# Substitutions in a minibinder against a Thermoproteaceae protein

The target was the polymerase nucleotidyl transferase domain-containing protein from Thermoproteaceae.

Target sequence: MVNYDYLIEDARRRQDVFRNLDRYLRIIKEVVKSIDPNAEVYLFGSVAENRYALSSDIDVLVITNVDPGIILERLWKAGIEPPFEIHVRTPDKLTYYERFSKLIKV

Starting binder sequence: MSEEEKEDIEDQLMNGFTWFLFRQGLGDLKDEAKRILEEKGVKAFRKFVRKTVNYAIKHGKTEKAREDAKRKMKKYEKRFDLLEQ

Folding the sequences together gives this model.
């Protein structure tokens, strides 16, 4: 049985994130760039394709040679959490995402 | 499934699980999780993920942590099923 209070709190947080998406994406970019100035940040998935719902993940691709654990820890400490799904990949993987996804550069 | 698709799913599982570990206060396990996947492979990694997530379901300090673990178990199992086809 899913906790009702958790669902209400989760829905409020998701609504805030979707209403203020540009602000959160700016925070993500700032944190990532503070670690690796050459990193690139992209939005992809259902949100980038404008076919999302409140329950959707917000898929973010971070292109960097920095260890994914470092990026993820810093983003978590900066308050980035679900619905964000952070995908940290090296630059050689960008071509794969470009072929199979619509990417919007942040 | 191509090698690129398989590698992508593995990376997403590791990234997602690392994210989960930090949220649960278990961030110190991230290096062990990485070593298990790299040295012992997907099946051993799946066992480690199951053990860790089940622990969080039973023993998470807050209701939020326990519910997050339940949600993540379903998501990880689906991805592992794809990877192990």
């Amino acid at each position: 049985m899913v906790n009702y209070d958790y669902l209400i709190e989760d829905a409020r947080r998701r609504q805030d994130v979707f209403r203020n998406l540009d602000r959160y994406l700016r925070i993500i970019k700032e944190v990532v760039k503070s670690i690796d100035p050459n990193a690139e940040v992209y939005l992809f998935g259902s949100v980038a394709e404008n076919r999302y719902a409140l329950s959707s993940d917000i898929d973010v691709l971070v292109i960097t040679n920095v260890d994914p654990g470092i990026i993820l820890e810093r983003l978590w400490k900066a308050g980035i959490e679900p619905p964000f799904e952070i995908h940290v990949r090296t630059p050689d993987k960008l071509t794969y995402y470009e072929r199979f996804s619509k990417l919007i550069k942040v | 499934m191509s090698e690129e698709e398989k590698e992508d799913i593995e990376d997403q599982l590791m990234n997602g699980f690392t994210w989960f570990l930090f949220r649960q206060g278990l961030g110190d396990l991230k290096d062990e999780a990485k070593r298990i996947l790299e040295e012992k492979g997907v099946k051993a990694f799946r066992k480690f993920v199951r053990k860790t997530v089940n622990y969080a379901i039973k023993h998470g300090k807050t209701e939020k942590a326990r519910e997050d673990a339940k949600r993540k178990m379903k998501k990880y199992e689906k991805r592992f099923d794809l990877l192990e086809q």

None of these binders was made or tested; all structures and binding effects are predictions.

## Tyrosine in place of Phe22

The first variant carried tyrosine in place of the binder's Phe22, in helix 1. The predicted verdict was an impaired binder. Phe22 had rested against the target's Glu73 and Trp76, whereas the variant could not be placed reliably. Tyrosine adds only a hydroxyl, which may have been costly to bury there. The starting sequence remained the working design.

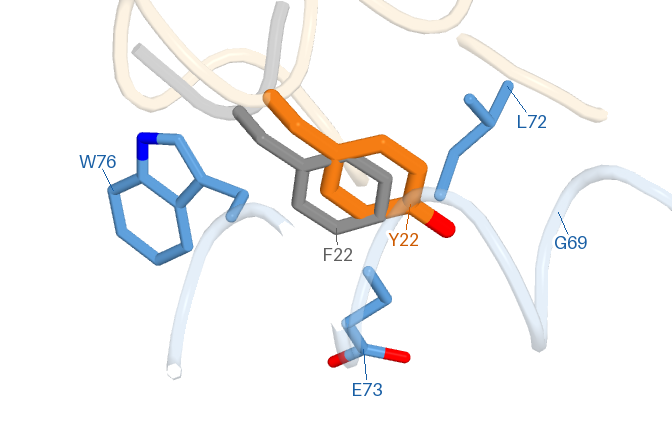
Tyrosine (orange) in place of the binder's Phe22 (gray), with target residues Gly69, Leu72, Glu73 and Trp76 in blue. Dashes in these pictures mark polar contacts in a single prediction; the description keeps to bonds found in a majority of the models.

## Aspartate in place of Glu5, histidine in place of Asn15

With these two helix 1 substitutions, the modelled complex seemed more loosely bound, and neither was kept. The binder's Glu5 had touched target Tyr96, and its Asn15 had touched target Leu72. No trustworthy arrangement emerged for the variant, and the loss could not be assigned to either change.

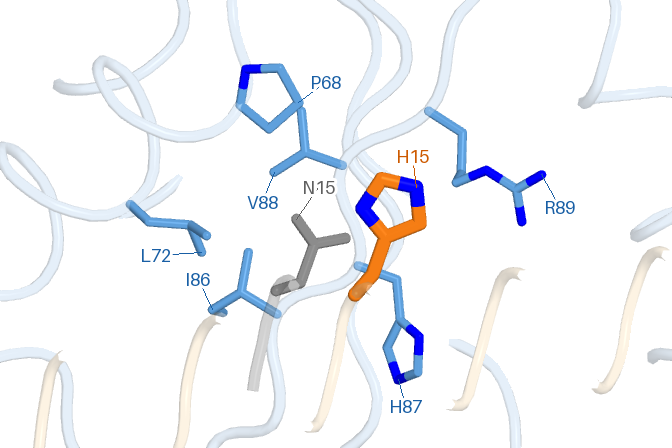
Histidine in place of Asn15, with target residues including Pro68, Leu72, Val88 and Arg89.

## Glutamine in place of Asn15, isoleucine in place of Thr18

With this pair in helix 1, the binder was predicted to hold the target far more firmly. Asn15 had reached only the target's Leu72. Glutamine, one methylene longer, also lay against target Pro68 and Val88, and hydrogen-bonded to the Val88 backbone and to Arg89. Ile18 made no steady contact, although Thr18 had touched Leu72.

Nearby, the binder's Trp19 gained a hydrogen bond to the target's Leu72 backbone and traded contact with Leu75 for Phe84, while binder Asp11 lost its salt bridge to Arg89. Glutamine's reach offered a plausible explanation, but neither substitution was tried alone. Both entered the working design.

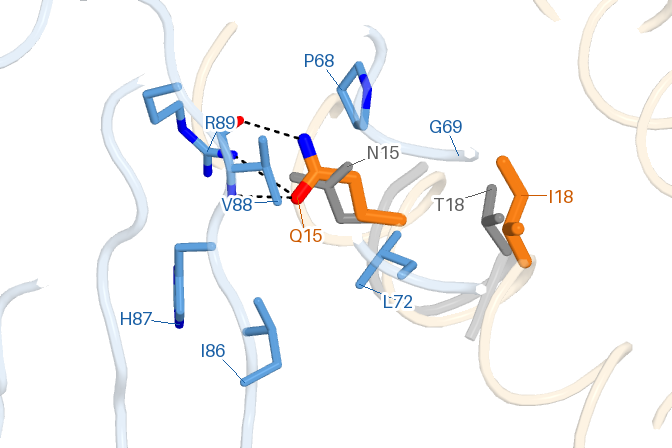
Glutamine in place of Asn15 and isoleucine in place of Thr18, with target residues including Pro68, Leu72, Val88 and Arg89.

## Arginine in place of Lys64

This helix 4 substitution was predicted to be strongly affinity-lowering and was dropped. Like lysine, arginine lay against the target's Tyr6 and formed a salt bridge with its Glu81, but it also pressed against target Arg13, another positive charge. The binder's Trp19 meanwhile lost its backbone hydrogen bond and its contact with target Phe84. Crowding a larger cation against Arg13 may have made this seemingly conservative exchange expensive.

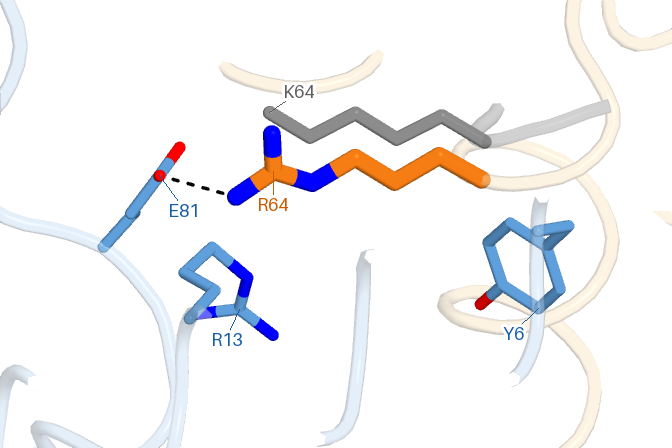
Arginine in place of Lys64, with the target's Tyr6, Arg13 and Glu81.

## Phenylalanine in place of Lys64, asparagine in place of Lys75

In the prediction, this helix 4 variant seemed to bind far less strongly than the working design, which stayed unchanged. Phe64 still touched target Tyr6 but could not pair with Glu81. Asn75 made no lasting contact where lysine had bridged the target's Asp57 and Glu85. The binder shifted, and its Trp19 lost the same contacts as in the previous variant. Removing positive partners from acidic target residues probably hurt, though each substitution's share was unknown.

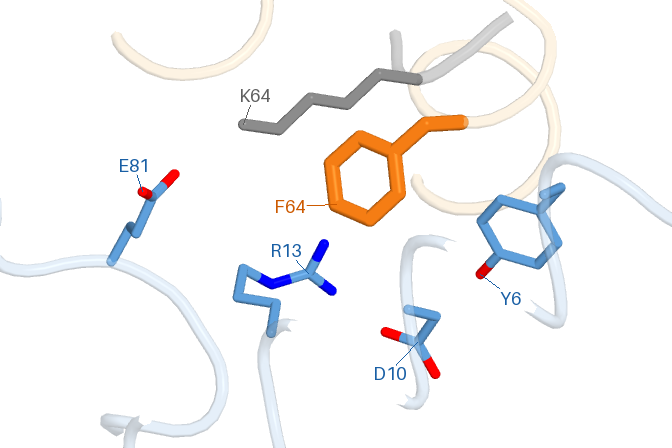
Phenylalanine in place of Lys64, with the target's Tyr6, Asp10, Arg13 and Glu81.

## Glutamate in place of Lys47

If the binder took glutamate in place of Lys47, its complex was expected to form less readily, so lysine stayed. Neither side chain at this helix 3 position made steady contact with the target, and the contacts did not explain the result.

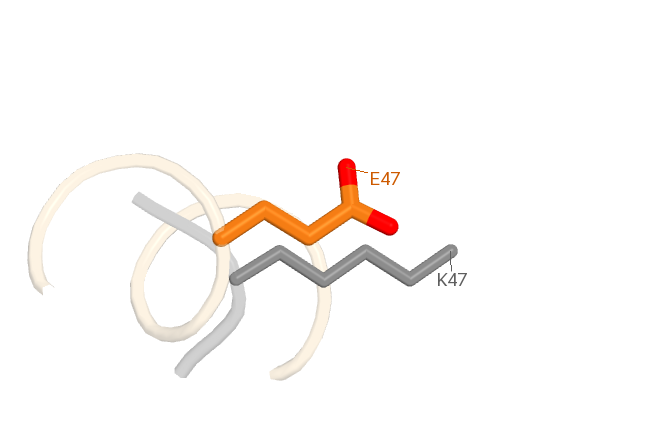
Glutamate in place of Lys47, with no target residue near enough to be drawn.

## Valine in place of Glu5, leucine in place of Asp68

This variant exchanged acids in helices 1 and 4 for hydrophobic residues. The computed verdict was a severely impaired binder, and it was set aside. Glu5 had only grazed target Tyr96, and Asp68 had only grazed target Pro82. Such faint contacts did not account for so large a loss, and the variant gave no dependable structure to inspect.

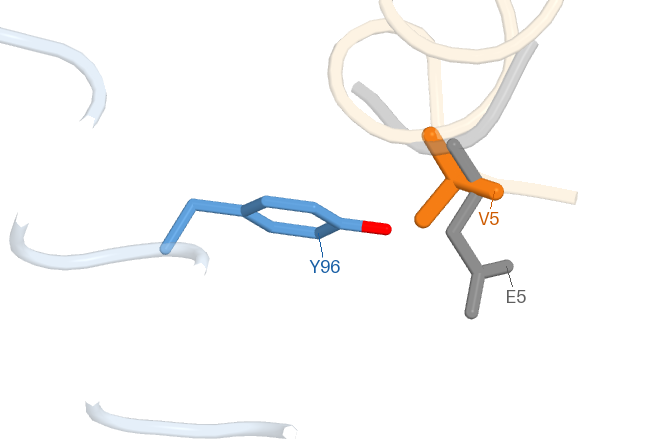
Valine in place of Glu5, with the target's Tyr96.

## Phenylalanine in place of Trp19

With phenylalanine at this helix 1 position, the modelled complex seemed far more tightly bound. Tryptophan had contacted the target's Leu72, Trp76, Ile80, Glu81, Phe84 and Ile86, and hydrogen-bonded to the Leu72 backbone. Phenylalanine kept only the hydrophobic contacts with Leu72, Trp76, Ile80 and Ile86.

Elsewhere, however, binder Ile18 now met target Leu72, and binder Asp8 met target Tyr96. The smaller ring may have let the whole helix settle better, outweighing the contacts it gave up. Phe19 joined the working design.

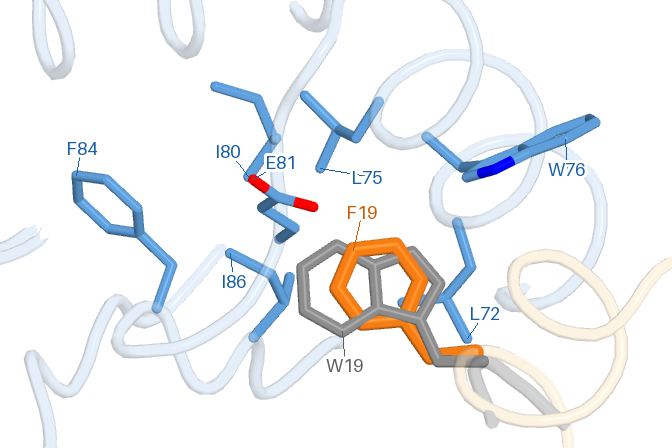
Phenylalanine in place of Trp19, with target residues including Leu72, Trp76, Ile80 and Ile86.

## Aspartate in place of Arg23, asparagine in place of Lys30

With these substitutions, the binder was predicted to hold the target much less firmly, and both were discarded. Arg23 in helix 1 had leaned on target Pro82, while Lys30 in helix 2 had merely brushed target Gly69. The variant's placement was uncertain. An aspartate near the target's Glu81 might have been repelled, but that change was not isolated.

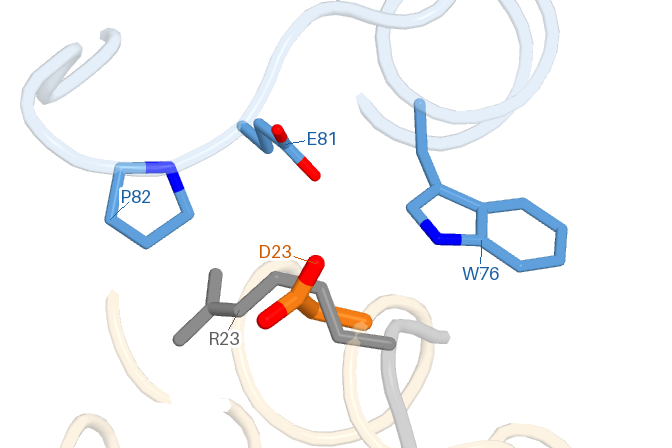
Aspartate in place of Arg23, with the target's Trp76, Glu81 and Pro82.

## Phenylalanine in place of Asp11

The prediction marked this helix 1 variant as strongly affinity-lowering, so Asp11 stayed. Aspartate had scarcely reached the target's Arg89, whereas the ring lay against it. However, the binder's Gln12 lost hydrogen bonds to target Glu85 and Arg89, and binder Gln15 lost its own to Arg89. The bulky ring apparently gained its contact at the expense of the neighbouring polar network.

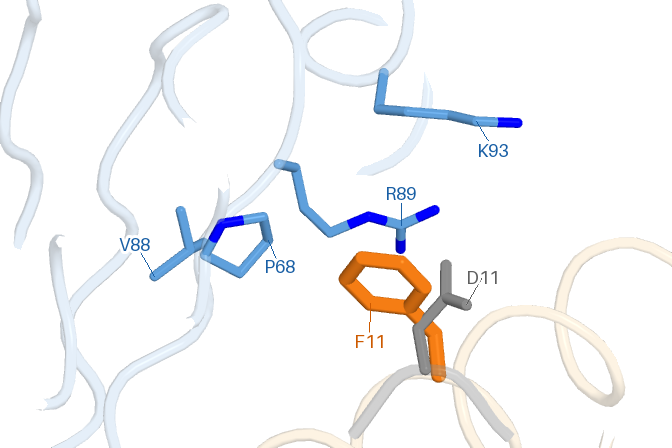
Phenylalanine in place of Asp11, with the target's Pro68, Val88, Arg89 and Lys93.

## Tyrosine in place of Glu7

As modelled, this helix 1 variant seemed to bind much less strongly than the working design and was not kept. Glu7 had formed a salt bridge with target Lys93; tyrosine found no steady partner. The binder's Glu4 and Asp8 also lost their packing against target Tyr96, and Glu4 lost its salt bridge to target Arg99. The cost may have come from this wider loosening at the start of the helix.

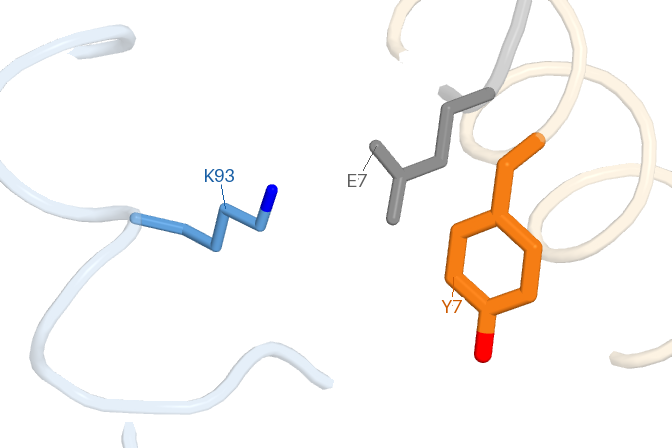
Tyrosine in place of Glu7, with the target's Lys93.

## Valine in place of Glu4, glutamate in place of Asp11

If the binder took both helix 1 substitutions, its complex was expected to form about as readily, and the working design stood. Val4 preserved the contact with target Tyr96 but not the salt bridge to Arg99. Glu11 reached target Arg89 better than aspartate had, and binder Phe19 picked up target Glu81. The bridge from binder Glu7 to target Lys93 also disappeared, suggesting that these salt bridges were either dispensable or offset by the new packing.

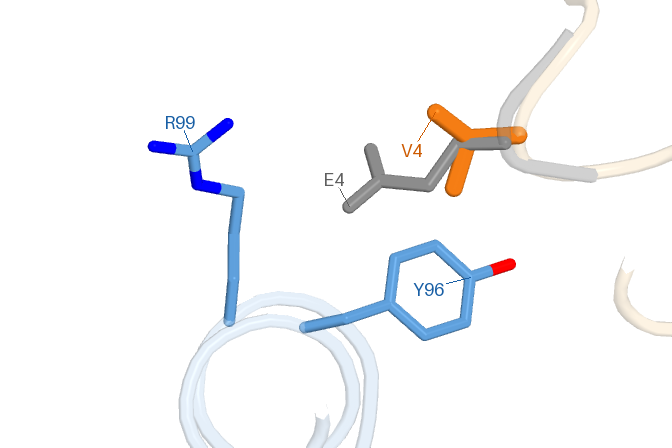
Valine in place of Glu4, with the target's Tyr96 and Arg99.

## Tyrosines in place of Asp8 and Arg79

This variant put tyrosines into helices 1 and 4. The predicted verdict was a greatly impaired binder, and neither was retained. Asp8 had paired with the target's Arg89, touched its Tyr96 and hydrogen-bonded to its Tyr97. Tyr8 instead engaged target Tyr96, Phe100 and Ser101. Tyr79 found no steady partner where arginine had paired with target Glu85.

The binder shifted, bringing its Glu4 and Glu5 onto Phe100 while losing the links from its Glu7 to target Lys93 and its Gln12 to target Glu85. The new contacts apparently could not replace the lost polar ones, though neither substitution could be blamed alone.

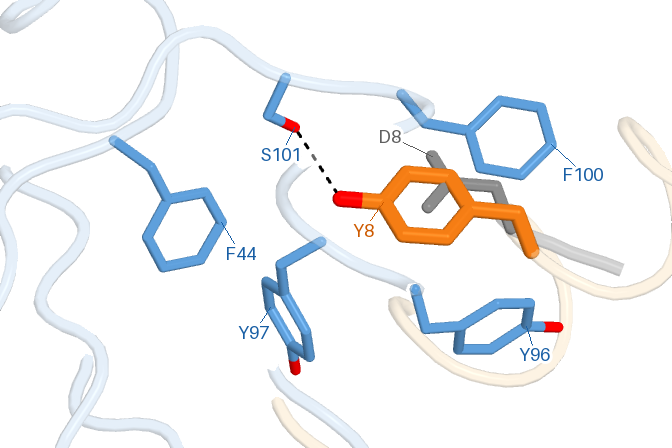
Tyrosine in place of Asp8, with the old binder laid onto the new pose and target residues including Tyr96, Tyr97, Phe100 and Ser101.

## Glutamate in place of Asp11

With this substitution alone, the computed complex seemed about as tightly bound, and Asp11 was retained. The longer acid rested against target Arg89, which aspartate only skimmed, and nothing else changed. Phenylalanine had also reached Arg89, so preserving the surrounding hydrogen bonds seemed to matter more than adding that contact.

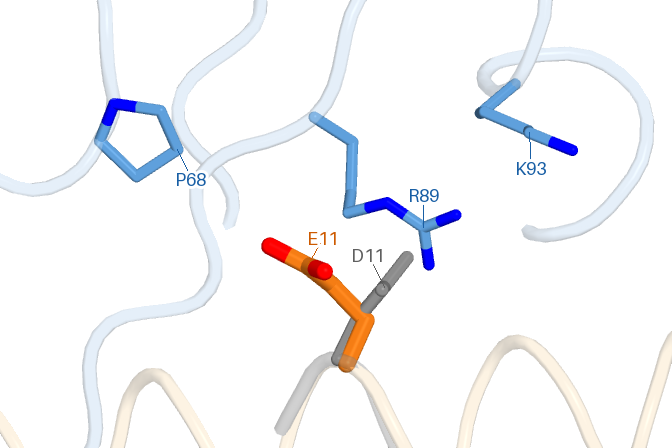
Glutamate in place of Asp11, with the target's Pro68, Arg89 and Lys93.

## Glutamine in place of Lys30

With glutamine at this helix 2 position, the binder was predicted to hold the target about as firmly, leaving the working design unchanged. Lysine had brushed target Gly69; glutamine brushed both Gly69 and Asp67, and binder Phe19 gained contact with target Glu81. The charge at position 30 thus appeared unnecessary, hinting that replacing Arg23 had been the costlier half of the earlier pair.

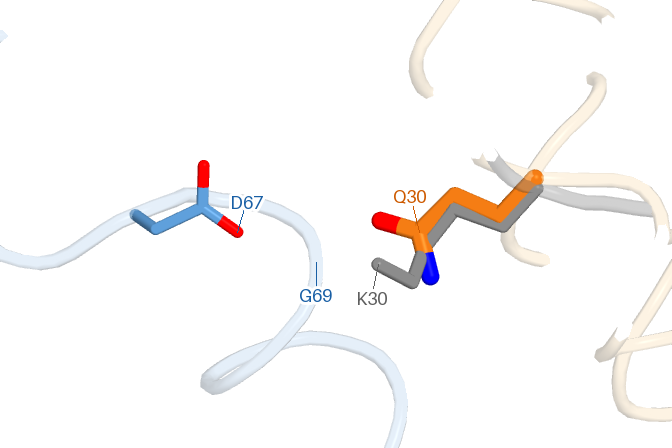
Glutamine in place of Lys30, with the target's Asp67 and Gly69.

## Lysine in place of Gln12, tyrosine in place of Phe22

This helix 1 pair was computed to be strongly affinity-lowering and was not adopted. Gln12 had hydrogen-bonded to the target's Glu85, His87, Arg89 and Ile86 backbone, while Phe22 had covered the target's Leu72, Glu73 and Trp76. The variant could not be positioned with confidence. Lysine cannot both donate and accept hydrogen bonds as an amide does, which may have contributed, but Tyr22 had already been unfavourable alone in the starting design.

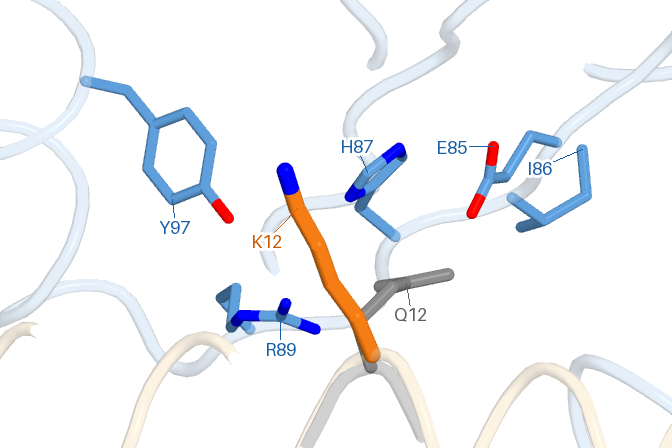
Lysine in place of Gln12, with the variant laid onto the earlier design's pose and target residues including Glu85, Ile86, His87 and Arg89.

## The resulting design

The best design carried glutamine in place of Asn15, isoleucine in place of Thr18 and phenylalanine in place of Trp19. Its interface was modelled with confidence, and it was predicted to bind far better than the starting binder.

Final sequence: MSEEEKEDIEDQLMQGFIFFLFRQGLGDLKDEAKRILEEKGVKAFRKFVRKTVNYAIKHGKTEKAREDAKRKMKKYEKRFDLLEQ

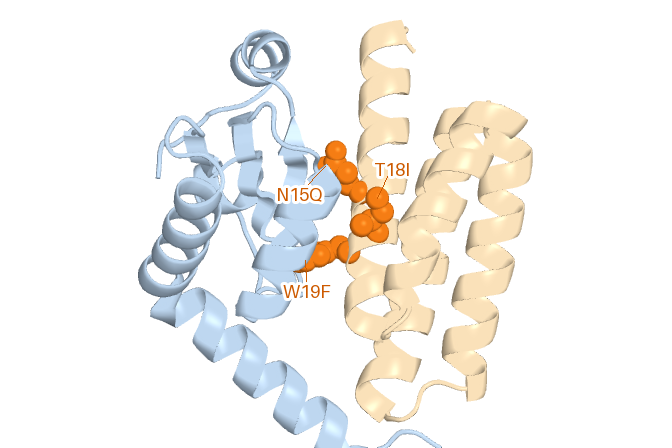
The whole final complex, with the target pale blue, the binder pale orange and the side chains that differ from the start as orange spheres.

## What this target wants from a binder

The predictions favoured a well-fitted hydrophobic patch on binder helix 1, with Ile18, Phe19 and Phe22 covering the target surface around Leu72 and Trp76. Phenylalanine was preferred to tryptophan at 19 and to tyrosine at 22. Beside this patch, the best model used the amides of binder Gln12 and Gln15 to hydrogen-bond along the target strand from Glu85 to Arg89, and a small acid, binder Asp8, to hold target Arg89 and Tyr97.

On helix 4, the predictions favoured lysine over arginine at 64, facing target Glu81. They also supported keeping binder Lys75 and Arg79 opposite target Glu85, and binder Arg23 against target Pro82, although these, like Asp8 and Gln12, were changed only in pairs.

Glutamate at binder position 11, alone or with valine at 4, was tolerated, as was glutamine at 30. The changes to avoid were aromatic rings in place of the acids at 7 and 11, a bulkier cation beside target Arg13 and, for reasons the contacts did not reveal, glutamate at 47 or the hydrophobic pair at 5 and 68.